Minibinder design against an archaeal RelE/ParE family toxin

The target is a type II toxin-antitoxin system RelE/ParE family toxin from Archaea.

Target sequence: MPYEIIIPEKIQRIIDKKCDNHLKKRLYTKLLKLENAPQSYAKPLRVPLAGIWEIYFEKRWRVLFEINENEKMIIIVGFKHKDEMA

Starting minibinder sequence: MSGENTVAFKLQIVLTYAALAREIFAAARAERDPAEKLRLYRRLQENLGELVPFLRDVVREEPRSRYGGRFRRYYRKYSRAYRRNRRRVAALE

This is the structural model for those sequences.
Amino acid sequence: MPYEIIIPEKIQRIIDKKCDNHLKKRLYTKLLKLENAPQSYAKPLRVPLAGIWEIYFEKRWRVLFEINENEKMIIIVGFKHKDEMA
Amino acid sequence: MSGENTVAFKLQIVLTYAALAREIFAAARAERDPAEKLRLYRRLQENLGELVPFLRDVVREEPRSRYGGRFRRYYRKYSRAYRRNRRRVAALE
Repeated sequence: MPYEIIIPEKIQRIIDKKCDNHLKKRLYTKLLKLENAPQSYAKPLRVPLAGIWEIYFEKRWRVLFEINENEKMIIIVGFKHKDEMA
Repeated sequence: MSGENTVAFKLQIVLTYAALAREIFAAARAERDPAEKLRLYRRLQENLGELVPFLRDVVREEPRSRYGGRFRRYYRKYSRAYRRNRRRVAALE
């Protein structure tokens, strides 16, 4: 059973501001790969971001997400340039 | 309820592909250089060639979603656009 991908409105607005349609297409195609095997493509972050997973996108972007295993949900919680990662 | 969130994401994908198709088509129509015009119509063909199977799969997998009617209409629309553009590309090659 595939994971359900959720992009909250706040994150969607960030994506819309930072990405043209070409980049969005590539981003969403990469996110679709998470539906079946999120942990195969992502690494867990450490304290203080424990519980958050990260994938790289186009070298300079990071997509941050939480995995809810019980509900089979992937919730996108960040879309950040690598220079914005604290 | 979980299917509604997945369907909304897939609608965003469809809308992104559609917007890109409009951009490429407009650029191709405006292009005066025959070689570049052909290249742009081939890019449109690639974009539609990804969108149509995606729509087919969504229509099949989510027939009763709140967006099901939209997905079926998009599938018909972009299937026709794909076939028309294939002929357009063939005519220019």

All structures and binding effects described here are computational predictions, and none comes from an experiment.

The first design adds S2R and L20Q to the starting binder, which is the initial template, and ranks far lower. In the template, binder S2 lies in a loop at the edge of target E4, while L20, in helix 1, rests against target N21, H22 and K25. The variant cannot be placed reliably on the target. Glutamine may be a poor substitute for a nonpolar side chain at position 20, but the effect cannot be separated from that of S2R.

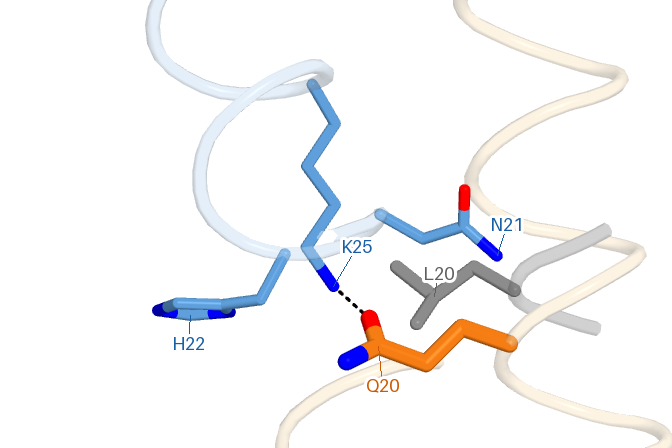
L20Q beside target N21, H22 and K25, with the old side chain in gray, the new one in orange and target residues in blue. Each close-up shows one of several predicted models, with close polar atoms joined by dashes; only those that persist from model to model count as bonds in the text.

A19R together with F54D is predicted to impair binding severely. Binder A19 in helix 1 only grazes target N21, and F54 in helix 2 only grazes target L32. With both changed, no dependable binding position emerges. Each mutation puts a charge in place of a nonpolar group, and aspartate could also disturb packing between the binder's helices, so either may be responsible.

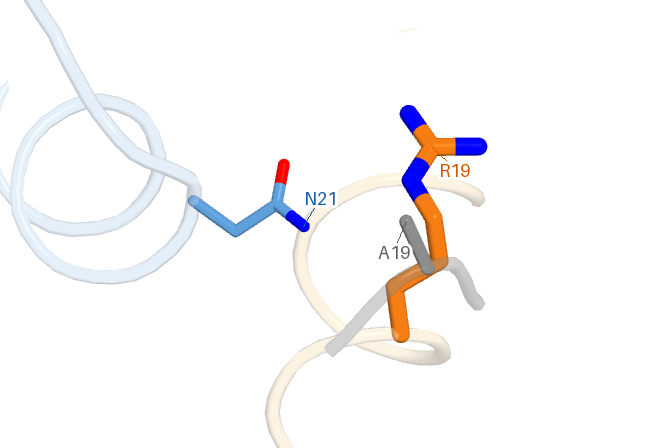
A19R next to target N21.

Combining E4R with F54W leaves predicted affinity about the same. Binder E4, at the start of helix 1, is marginally in touch with target E4, and arginine there finds no lasting partner despite its opposite charge. W54 skims target L32 as the phenylalanine did. Binder Q12 settles against target Q12 and Y28, but with no net benefit, and the template is unchanged.

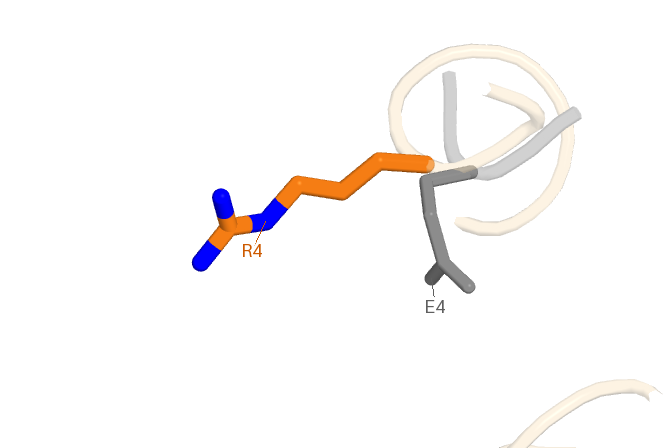
E4R, with no target residue near enough to be drawn.

The design with F9Y and K10E ranks far below the template. Binder F9 in helix 1 sits in a hydrophobic patch formed by target I5, I7, Y28, L31 and L32, and K10 lies just within reach of target E35. The variant's placement is too uncertain to assign contacts. Tyrosine may push a hydroxyl into nonpolar surroundings, and glutamate may repel target E35, though neither is tested alone.

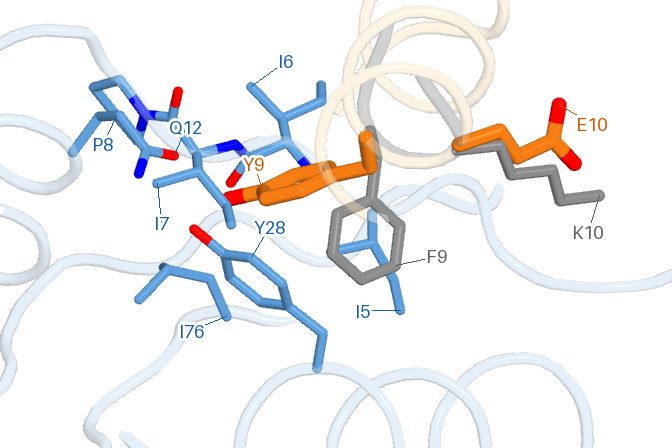
F9Y and K10E overlaid on the earlier design's pose, with target residues including I5, I7 and Y28.

Q12K is predicted to improve binding. The glutamine at this helix 1 position has only slight contact with target Q12 and Y28. Lysine lies against target I7 and Y28 and forms a hydrogen bond with target Q12. Its long carbon chain probably covers the edge of the hydrophobic patch while its amino group reaches a polar partner. Nearby, binder N5 gains a hydrogen bond to target E4, and binder T6 loses its packing against that residue. This design becomes the template.

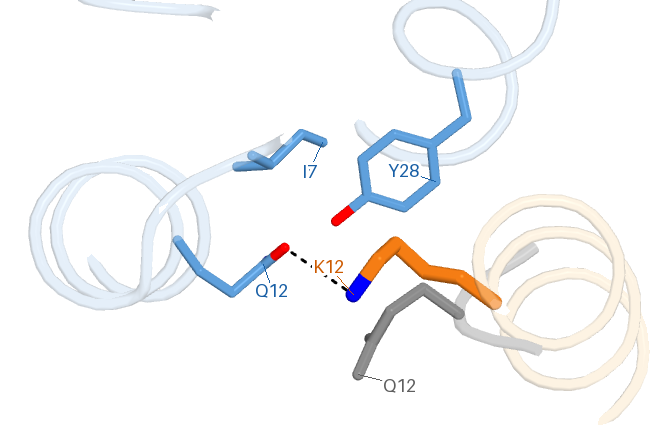
Q12K with target I7, Q12 and Y28.

With A19L, predicted affinity falls. Leucine brushes target N21 just as alanine does, so the added nonpolar bulk gains nothing beside this polar residue. The contacts do not explain why it does worse.

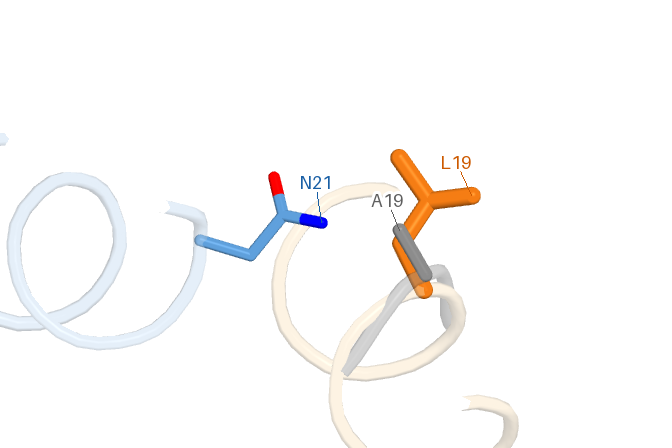
A19L beside target N21.

A19F ranks much lower than the template. The ring does make fuller contact with target N21, but binder F9 loses target I5, binder K12 loses its hydrogen bond to target Q12, and binder T16 loses target K24. A bulky group here seems to disturb the seating of helix 1. The leucine and arginine variants also fit a preference for a small residue, and A19 stays.

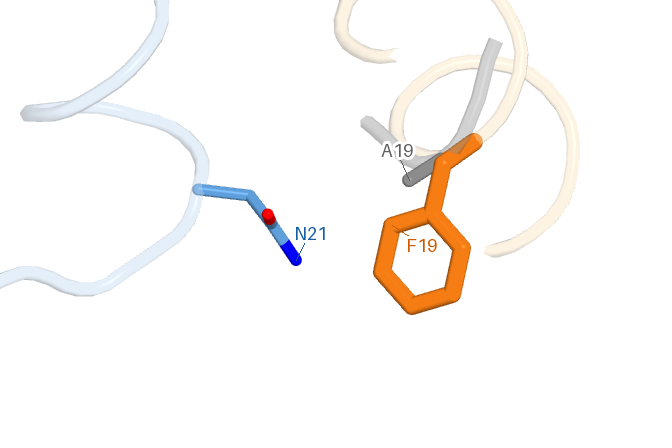
The A19F substitution and target N21.

Predicted affinity rises with F9L and L20A. Binder L9 fills the hydrophobic patch against target I5, Y28, L31 and L32, giving up I7 and picking up L31 relative to the template's phenylalanine. A20 retains only light contact with target N21 and K25, where leucine leaned on both and on H22. At the start of the helix, binder E4 and N5 gain backbone hydrogen bonds to target E4, and binder T6 bonds to the backbone of target I5. The hydrogen bond from binder K12 to target Q12 and the salt bridge from binder E50 to target K25 disappear.

The smaller side chains may let helix 1 settle closer to the target's strand, although neither mutation can take the credit alone. Both are carried into the new template.

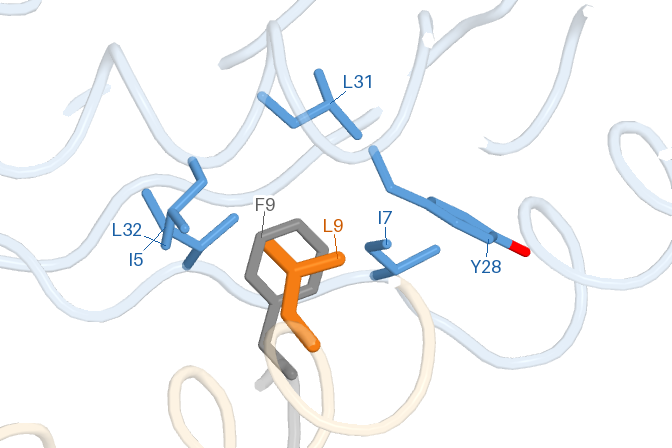
F9L among target I5, I7, Y28, L31 and L32.

G3R with T16L makes no appreciable difference to the ranking. Binder G3, in the loop before helix 1, has a backbone hydrogen bond to target E4, whereas R3 forms a salt bridge with target E35. In helix 1, L16 keeps the threonine's contacts with target N21, K24 and K25 and adds Y28. Meanwhile binder L9 loses target L31, and the hydrogen bonds from binder E23 to target N21 and from binder N47 to target K25 are lost. Gains and losses may cancel, and neither mutation is kept.

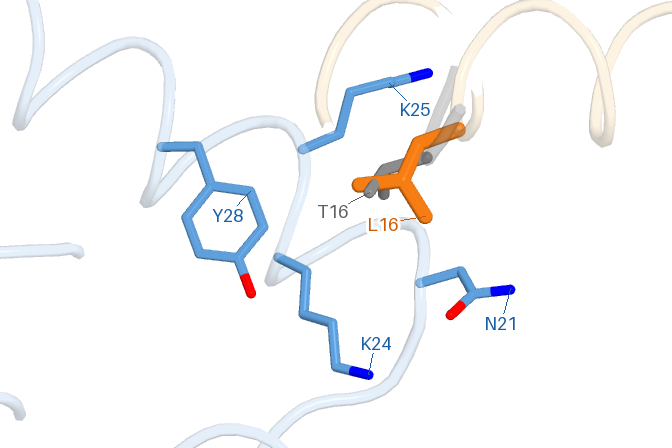
T16L with target N21, K24, K25 and Y28.

For G3S, predicted affinity drops sharply. Serine touches target E4 but lacks the glycine's backbone hydrogen bond. Binder E4 and N5 also lose their backbone bonds to that residue, and N5 comes away from target I6. The loss of this hydrogen bonding along the target's strand is a likely cause. Glycine's flexibility may help maintain it, but glycine does not seem indispensable, since arginine was tolerated alongside T16L.

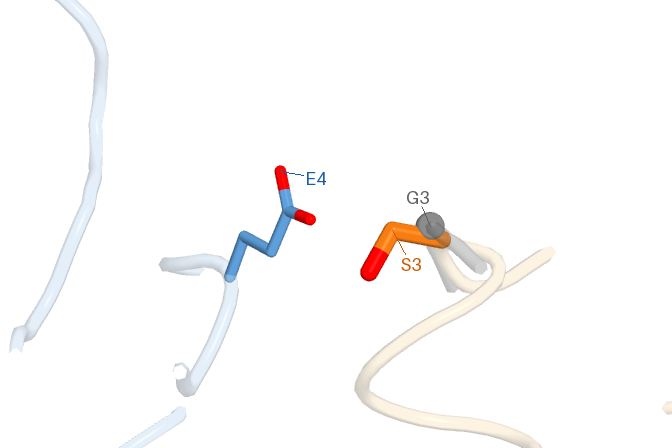
G3S next to target E4.

The pair E4R and E23L ranks far lower. Binder R4 preserves the backbone hydrogen bond to target E4, while L23, further along helix 1, cannot replace the glutamate's hydrogen bond to target N21 and has no stable contact. Because E4R was part of a neutral pair on an earlier template, E23L is the likelier cause, though it is not isolated here.

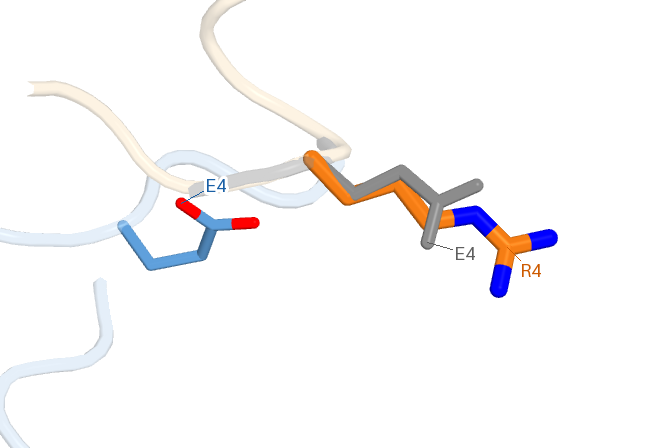
E4R beside target E4.

E23K on its own is predicted to impair binding. The hydrogen bond to target N21 again disappears, and lysine finds nothing lasting in its place. Being polar is apparently not enough. Glutamate can accept a hydrogen bond from the asparagine amide, which lysine and leucine cannot, and its charge may better suit a target helix carrying K24 and K25.

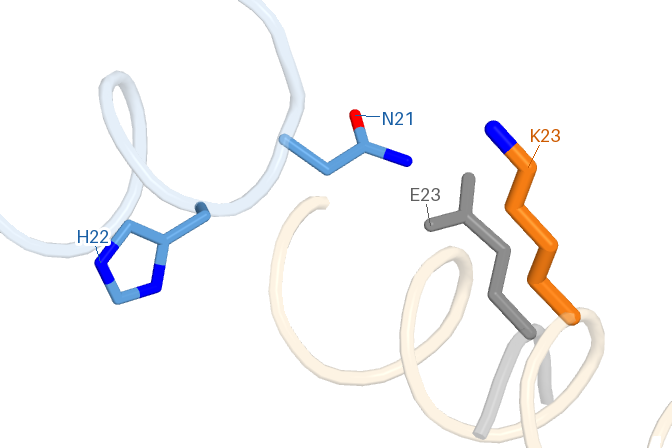
E23K near target N21 and H22.

The design carrying T6I and E36R ranks higher. Binder T6 in helix 1 has a backbone hydrogen bond to target E4 and also bonds to the backbone of target I5. Isoleucine keeps the former and trades the latter for close contact with target I5, L32 and E35, extending the nonpolar surface next to binder L9. Binder T16 also gains contact with target Y28. Position 36, in helix 2, has no persistent target contact as either glutamate or arginine. The new packing makes T6I the more plausible source of the gain, but an indirect effect of E36R remains possible. The template now includes both.

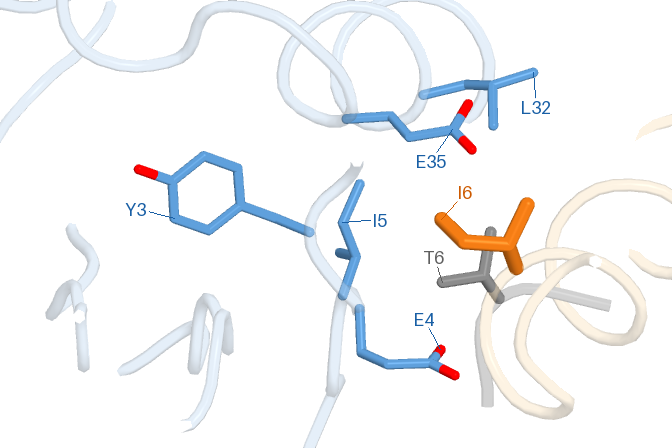
T6I with target Y3, E4, I5, L32 and E35.

I13F plus E23V brings a large fall in predicted affinity. In the template, binder I13 in helix 1 nestles against target Y28, T29 and L32, and E23 bonds to target N21. The variant yields no trustworthy docked arrangement. Phenylalanine may be too large for the space against the target helix, and valine cannot make the glutamate's hydrogen bond. Since the other replacements of E23 also fared poorly, this says little about I13F alone.

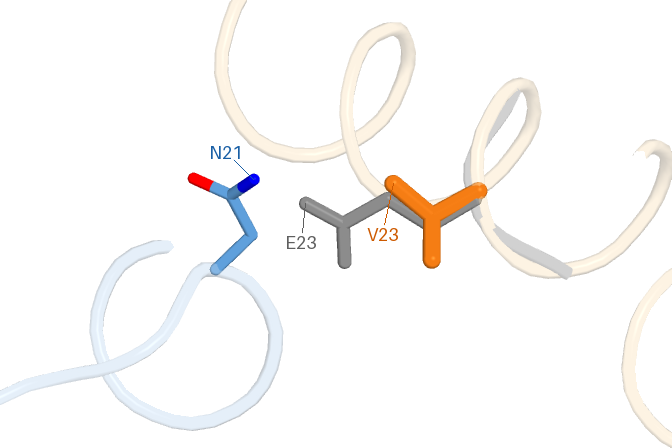
E23V overlaid on the earlier design's pose, beside target N21.

L9F and N47D together rank about level with the template. The restored binder F9 keeps the leucine's partners and adds target I7. In helix 2, D47 turns the asparagine's hydrogen bond with target K25 into a salt bridge and lies against that lysine. Binder S2 gains a hydrogen bond to target E35, N5 gains one to the backbone of target I5, and A20 meets target N21. However, binder E4, N5 and I6 all lose their backbone hydrogen bonds to target E4, which may offset the gains. The patch appears to accept either leucine or phenylalanine, and the template stays as it is.

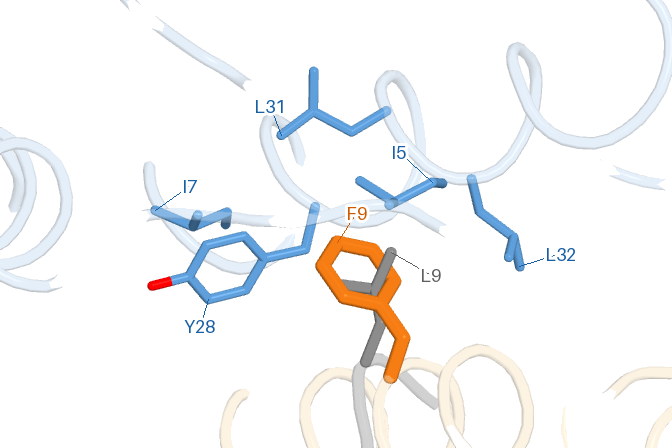
L9F among target I5, I7, Y28, L31 and L32.

Y17K with I24L is predicted to weaken binding greatly. In the template's helix 1, Y17 lies against target K25 and I24 against target H22. Neither replacement holds a contact, and the binder shifts on the target, losing the contact between its T16 and target N21 and the hydrogen bond between its N47 and target K25. A lysine facing K25 could be repelled, and leucine's different branching may fit H22 less well, but their contributions are unresolved.

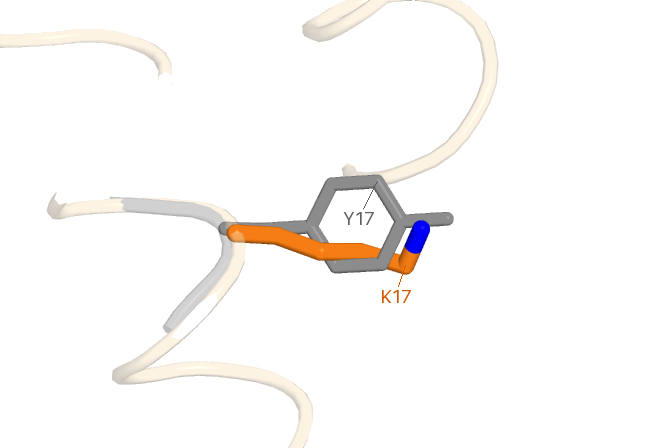
Y17K, with the old binder overlaid on the new pose and no target residue near enough to be drawn.

Y17E and A20S lower the predicted affinity. Binder E17 still lies against target K25 but forms no salt bridge with it, although binder E50 regains one. S20 skims only target N21, where alanine also skimmed H22 and K25. Binder T16 loses target Y28, I24 loses target H22, and N47 loses its hydrogen bond to target K25. With both charges at position 17 appearing in lower-ranked designs, the tyrosine ring's broad contact with the lysine may matter more than charge, though each came with another mutation. Neither change is kept.

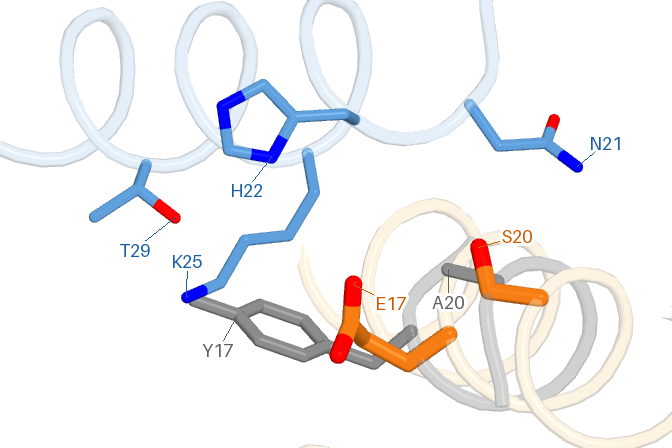
Y17E and A20S with target N21, H22, K25 and T29.

The best design overall is the template carrying T6I, F9L, Q12K, L20A and E36R. It ranks far higher than the starting binder, and its interface is predicted with confidence.

Final sequence: MSGENIVALKLKIVLTYAAAAREIFAAARAERDPARKLRLYRRLQENLGELVPFLRDVVREEPRSRYGGRFRRYYRKYSRAYRRNRRRVAALE

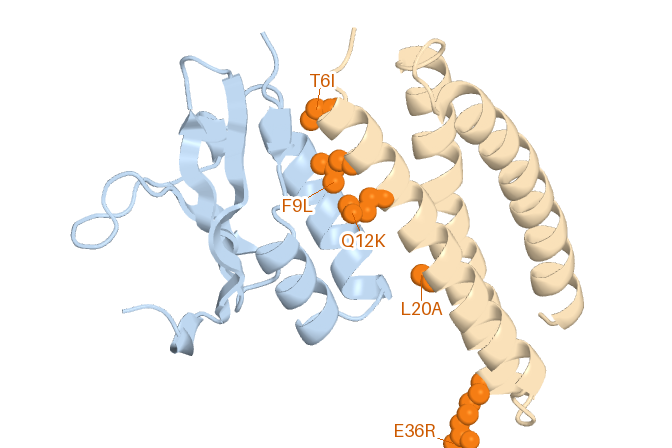
The final complex, with the target in pale blue, the binder in pale orange and side chains that differ from the start as orange spheres.

The predictions favor a binder whose first helix covers the hydrophobic surface around target I5, Y28, L31 and L32 with medium-sized nonpolar side chains. Binder I6, L9 and I13 do this, supported by K10 and F54 against target L32, and phenylalanine also appears acceptable at position 9. Lysine at binder position 12, lying along target Y28 and bonding to target Q12 in the final model, is the only individually tested improvement. At the start of the helix, the favored arrangement keeps backbone hydrogen bonds from binder positions 4 to 6 to target E4, with glycine before them at position 3.

Around target N21, H22, K24 and K25, the predictions favor small residues at binder positions 19 and 20, glutamate at 23 to bond with N21, and retention of T16, Y17 and I24. Target K25 pairs with either asparagine or aspartate at binder position 47. The clearest things to avoid are bulk at binder position 19, serine at 3 and loss of the glutamate at 23. Tyrosine at 9, phenylalanine at 13, polar residues at 20 and charges at 10 (negative), 17 or 54 also look unfavorable, although that evidence comes only from paired mutations.